Q: The target is a helix-turn-helix protein from Chitinophagaceae, possibly just one domain of it.

Target sequence: MNNPFEAILSEIGEVKAILKETPTLPTAAQVEIIDRAELCKRLAITEPTAIRWEKKGAIPCFRIGSNVRYNWHSVVSSLENRRVA

Starting antibody Fv: VH: DVQLQESGPSLVKPSQTLSLTCSVTGDSVTFPFISWIRKFPGNRLEYMGYVDFDGDTYYNPSLKSRISITRDTSKNQYYLDLNSVTTEDTATYYCANFLGSYWGQGTLVTVSA VL: DIVLTQSPATLSVTPGNSVSLSCRASQSIDNSLHWYQQKSHESPRLLIKFANELQSGIPSRFSGSGSGTDFTLSINSVETEDFGMYFCQQSYTRNRTFGGGTKLEIK

A: Every structure and binding effect here is inferred by computation, not observed.

Q: Numbering each chain sequentially, what does VH F33V do? F33, in CDR-H1, rests against target W53.

A: Predicted binding is improved, and this design becomes the parent sequence. Valine still reaches W53, so a compact hydrophobic side chain seems sufficient and may fit more easily than a ring.

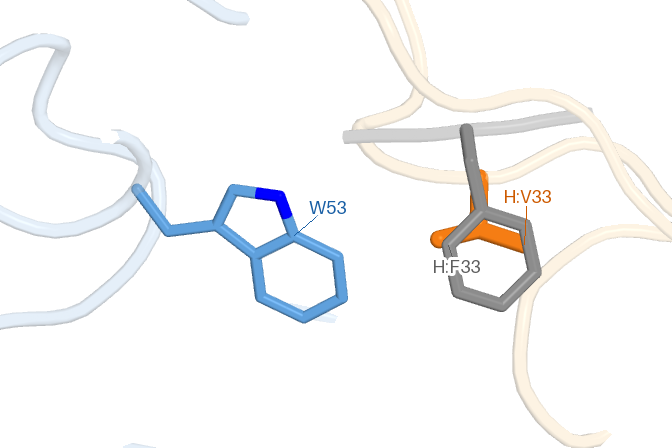
VH F33V beside target W53, with the old side chain gray, the new one orange and target residues blue. Here and below, any dashes link polar atoms that lie close in one sampled model; the text counts only contacts that most of the models share.

Q: VL R94 in CDR-L3 lies against target A44. What about R94P?

A: The predicted effect is negative. Proline only grazes A44, and VH P32 and F98 lose target L79, although CDR-H1 gains backbone hydrogen bonds. Proline may be too short or rigid here.

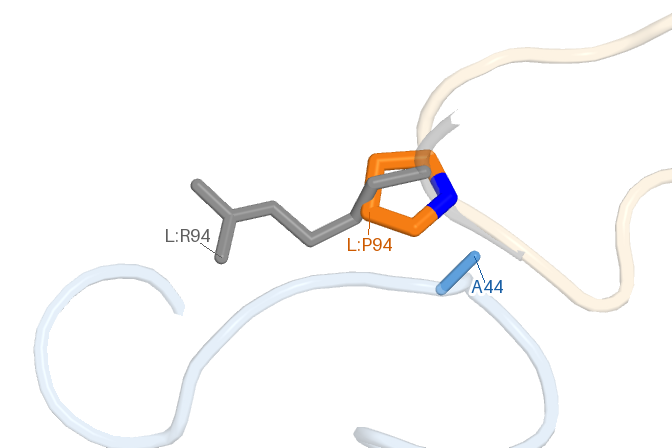
VL R94P near target A44.

Q: And VH D27L, at a CDR-H1 position with no lasting target contact?

A: Predicted binding is essentially unchanged. Leucine finds no consistent partner either, so D27 stays.

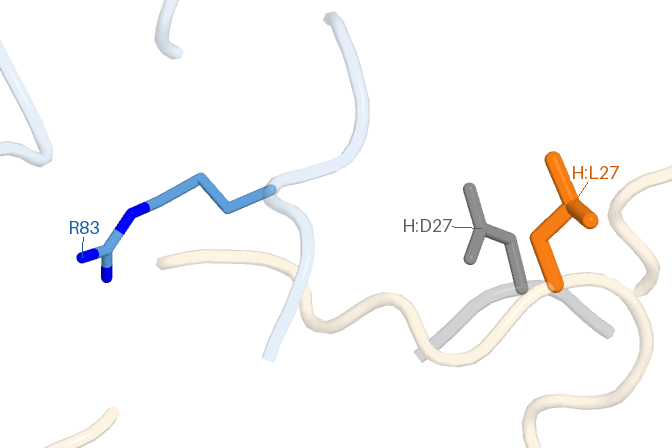
VH D27L with target R83.

Q: VH D54 in CDR-H2 forms salt bridges with target R52 and K56. What happens with D54Y?

A: The predicted effect is about neutral, and D54 stays. Tyrosine lies against both residues, while VH D52 also loses its salt bridge to R52. Ring contact with these long side chains may offset the lost charge pairing.

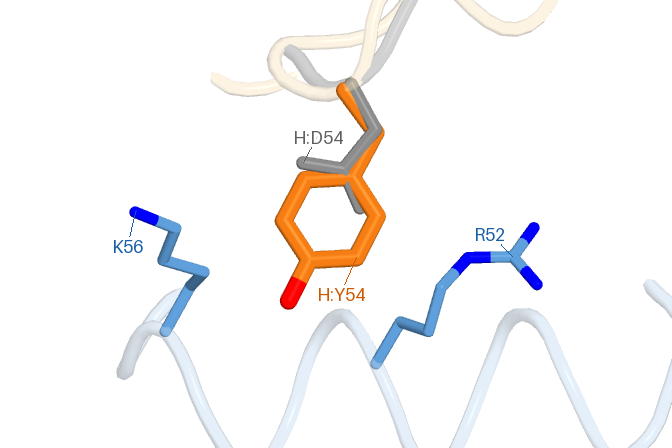
VH D54Y with target R52 and K56.

Q: What about VH D56Y/VL Y92P? D56 in CDR-H2 pairs with target R52, and Y92 in CDR-L3 brushes target A44.

A: Predicted binding is sharply reduced. Y56 meets R52 without a salt bridge, and P92 still skims A44. The lost charge or a distorted CDR-L3 could be responsible, but the swaps cannot be separated.

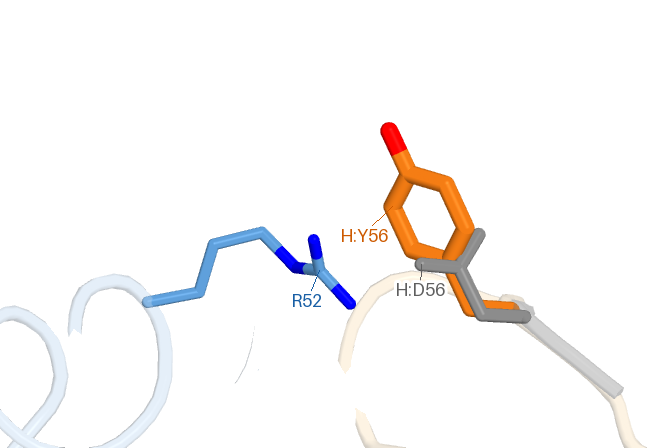
VH D56Y beside target R52.

Q: VH P32 in CDR-H1 sits against target A58 and L79. How does P32R fare?

A: Its predicted effect is negative. Arginine keeps both contacts and hydrogen-bonds to the target backbone at G57, A58 and S78, but VH S101 loses its hold on target E80. The new bonds may not make up for losing proline's compact, loop-constraining ring.

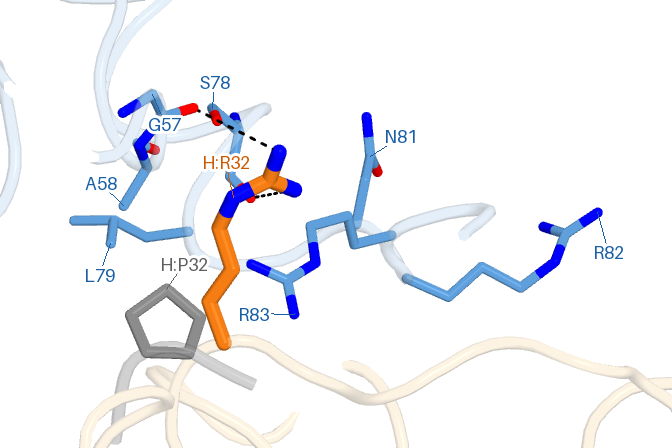
VH P32R among target G57, A58, S78 and L79.

Q: VH V29, also in CDR-H1, just grazes target R83. What does V29I do?

A: It leaves predicted binding about the same. Isoleucine makes fuller contact with target R82 and R83, yet that brings no clear benefit, and V29 stays.

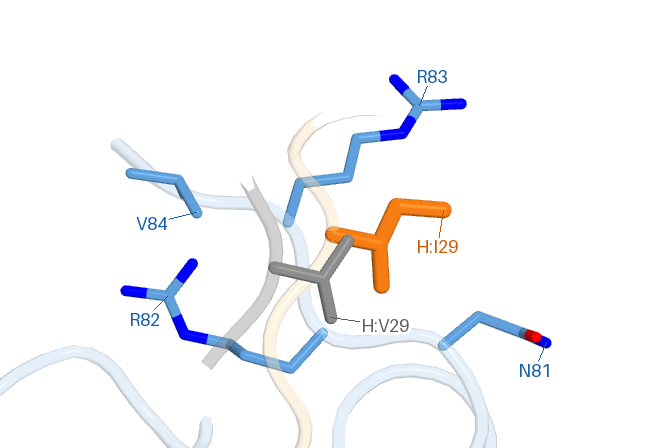
VH V29I along target N81 to V84.

Q: What about VH D56I/VL F50R? D56 has its salt bridge to target R52, and F50 in CDR-L2 rests on target W72 and V76.

A: The predicted effect is positive, and both swaps enter the parent sequence. I56 lies against R52. VL R50 contacts target W72 and R42, despite sharing R42's charge. VH S28 and T30 gain backbone hydrogen bonds with target V84 and R82, while VH P32 and F98 lose L79.

Arginine may interact favorably with the tryptophan ring, and backbone pairing may help, though similar pairing did not rescue VL R94P. Neither swap can take the credit alone.

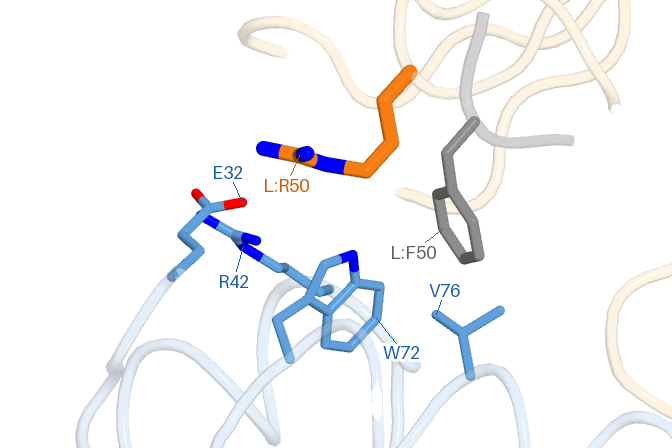
VL F50R with target E32, R42, W72 and V76.

Q: VL S32 in CDR-L1 has no regular target partner. What follows from S32N?

A: Predicted binding hardly moves, so serine stays. Asparagine reaches target K41 and R42, probably too lightly to matter.

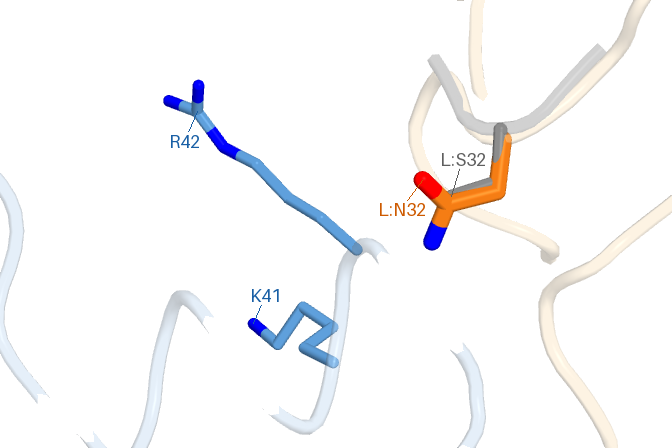
VL S32N near target K41 and R42.

Q: VH D52 in CDR-H2 forms a salt bridge with target R52, and both touches and hydrogen-bonds to target W53. What about D52Y?

A: The predicted effect is strongly negative. No reliable bound arrangement emerges, so new contacts cannot be described. A bulky, neutral ring may be unable to replace a small polar group beside W53.

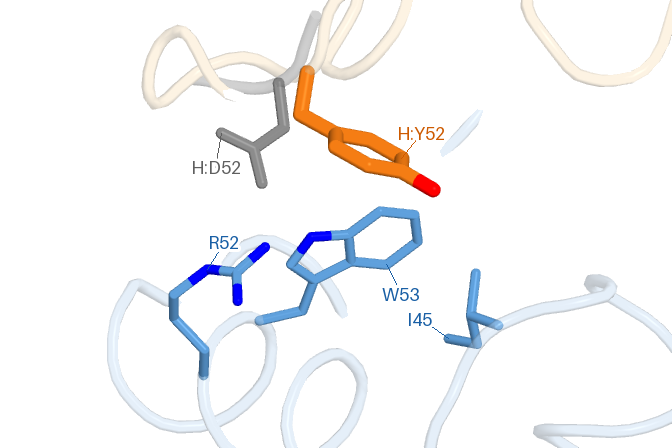
VH D52Y with target I45, R52 and W53.

Q: Its neighbor VH F53 lies against target W53, K56 and A58. What does F53P do?

A: Predicted binding is improved, and the swap joins the parent sequence. Proline keeps W53 and A58 but gives up K56. VH D54 gains a hydrogen bond to target W53, and VH P32 meets target L79 and N81, although VH V33 loses W53. The smaller, stiffer residue may let CDR-H2 settle more closely.

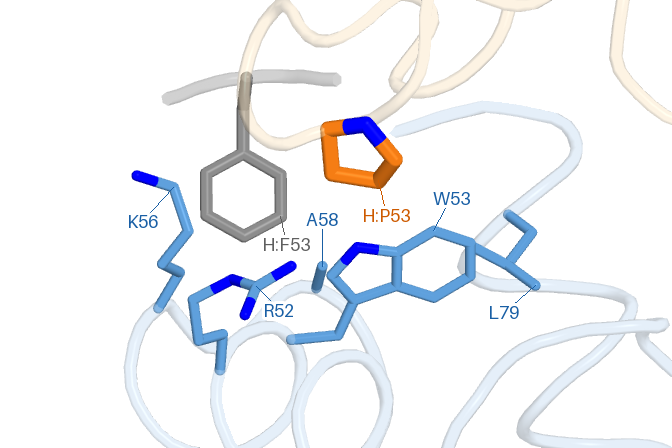
VH F53P among target W53, K56 and A58.

Q: And VH S101W/VL S91V? S101 in CDR-H3 hydrogen-bonds to target E80, while S91 in CDR-L3 brushes target R42 and A44.

A: Together they reduce predicted binding. W101 touches E80 without the hydrogen bond, V91 makes only glancing contacts, and VH P53 loses target W53 and A58. The missing bond or the added bulk could explain it, with neither swap singled out.

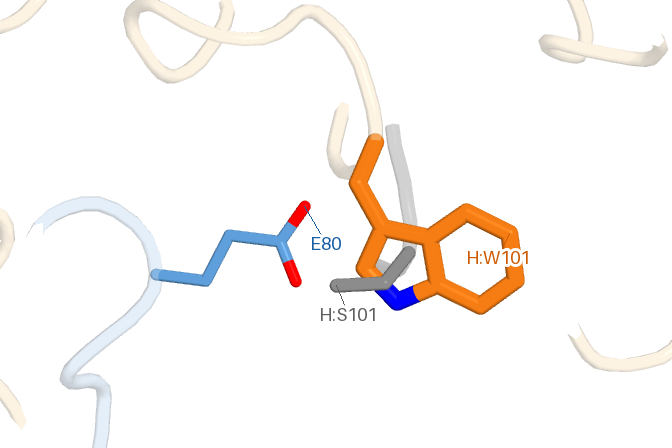
VH S101W beside target E80.

Q: In the current parent sequence, VH D52 simply rests against target W53. How does D52I fare?

A: Predicted binding is greatly reduced, with no trustworthy placement on the target. This parent shows no salt bridge from D52, so aspartate's size or its role in shaping the loop may be what matters.

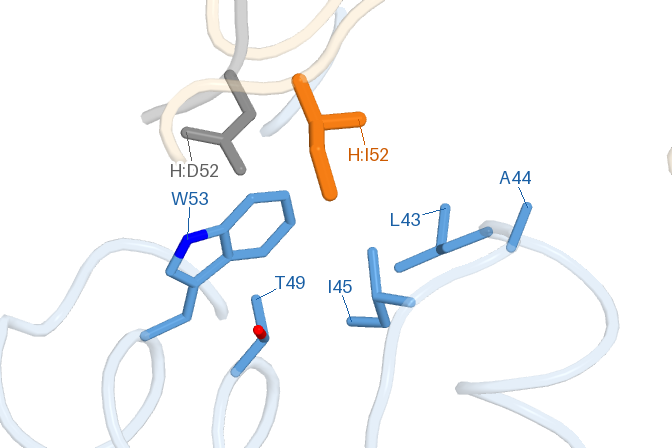
VH D52I with target L43, A44, I45, T49 and W53.

Q: What about VH D52W, at that same contact with target W53?

A: Again the predicted effect is strongly negative, and the bound arrangement is uncertain. Three larger, uncharged replacements fare alike, suggesting a need for something small and polar, though size and charge are not distinguished.

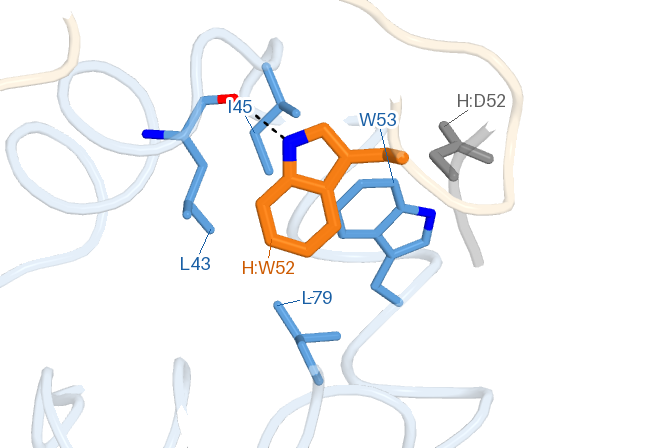
VH D52W with target L43, I45, W53 and L79.

Q: VH I56 now only skims target R52. What does I56L do?

A: Predicted binding is effectively unchanged, and isoleucine stays. Leucine touches R52 just as lightly, so branching seems unimportant here.

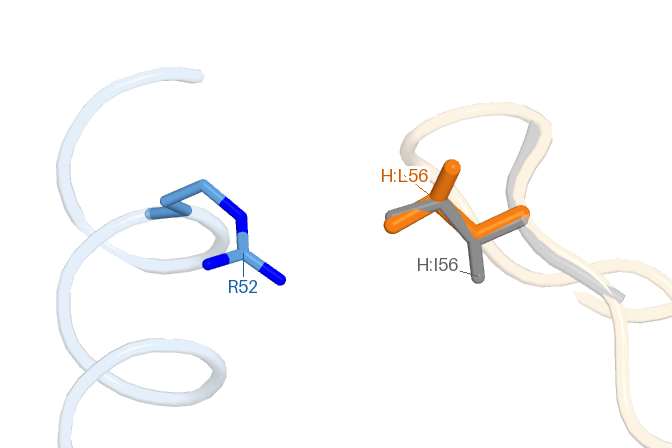
VH I56L near target R52.

Q: VH P32 now contacts target L79 and N81. What happens with P32L?

A: There is a large negative predicted effect. Leucine keeps N81 but loses L79, and the backbone bonds from VH S28 and T30 to target V84 and R82 disappear. Together with P32R, this suggests that proline holds CDR-H1 in a useful shape.

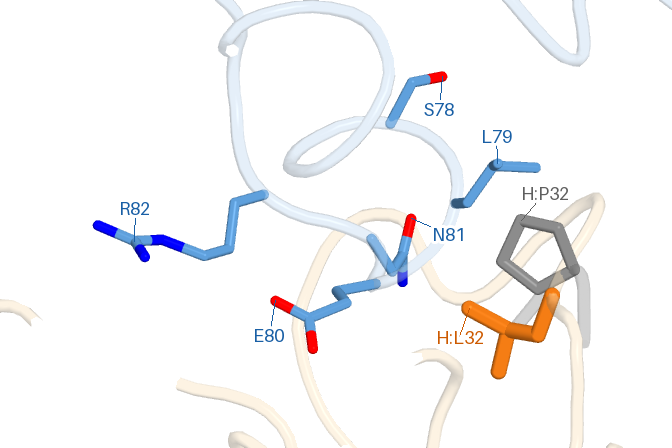
VH P32L along target S78 to R82.

Q: What about VH F31W/VL E53R? F31 in CDR-H1 lies against target N81, and E53 in CDR-L2 sits near the similarly charged target E32.

A: Predicted binding is reduced. VL R53 forms a salt bridge with E32, and VH W31 meets target E80 and R82, but CDR-H1 loses its backbone bonds to V84 and R82. That loss may outweigh the better charge match, although each swap's own effect is unknown.

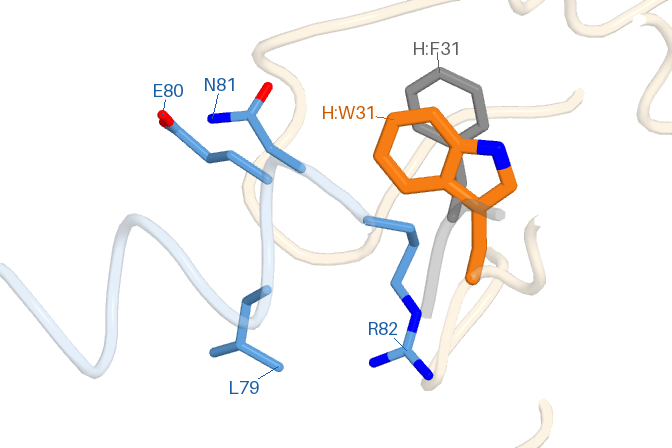
VH F31W along target L79 to R82.

Q: And VH I56Q, where isoleucine has that light touch on target R52?

A: The predicted effect is roughly neutral, so I56 stays. Glutamine makes no persistent target contact, suggesting that this position contributes little directly.

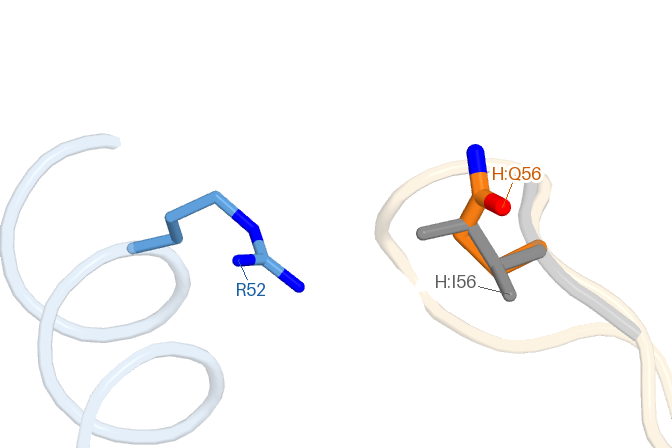
VH I56Q near target R52.

Q: Which design comes out best overall?

A: The one carrying VH F33V/F53P/D56I and VL F50R. Its predicted binding is greatly improved over the start, and its interface is modelled with confidence.

Final sequence: VH: DVQLQESGPSLVKPSQTLSLTCSVTGDSVTFPVISWIRKFPGNRLEYMGYVDPDGITYYNPSLKSRISITRDTSKNQYYLDLNSVTTEDTATYYCANFLGSYWGQGTLVTVSA VL: DIVLTQSPATLSVTPGNSVSLSCRASQSIDNSLHWYQQKSHESPRLLIKRANELQSGIPSRFSGSGSGTDFTLSINSVETEDFGMYFCQQSYTRNRTFGGGTKLEIK

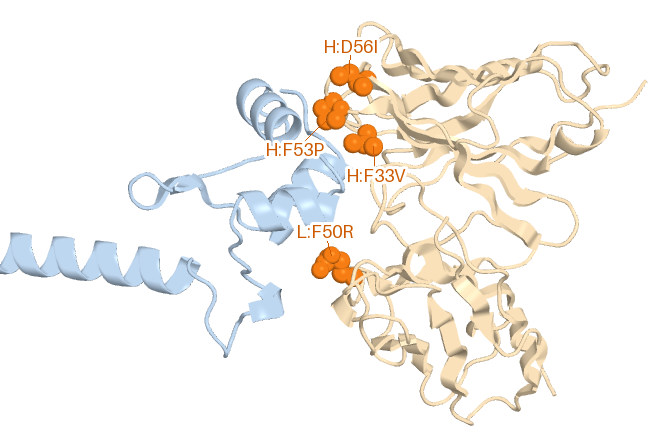
The whole final complex, with the target pale blue, the binder pale orange and side chains that differ from the start as orange spheres.

Q: What does this target want from a binder?

A: Around target W53 and A58, the predictions favor compact residues: valine at VH 33, proline at VH 53 and, above all, aspartate at VH 52. VH D54 pairs with target R52 and K56, though tyrosine does about as well. VH 56 accepts isoleucine, leucine or glutamine.

Along target L79 to V84, they favor a CDR-H1 that keeps P32 and pairs its backbone with the target through S28 and T30. In CDR-H3, aromatic F98 covers target L43 and L79, while N97, S101 and the L99 backbone hydrogen-bond to target E80.

On VL, the favored design has acidic D30 against target K41, long R94 against A44, and R50 against W72, the last supported only as part of a double swap.

The predictions argue against larger uncharged residues at VH 52, arginine or leucine at VH 32, and proline at VL 94, as well as the pairs VH D56Y/VL Y92P, VH S101W/VL S91V and VH F31W/VL E53R. An added hydrogen bond or salt bridge offers no assured gain when neighboring contacts are lost.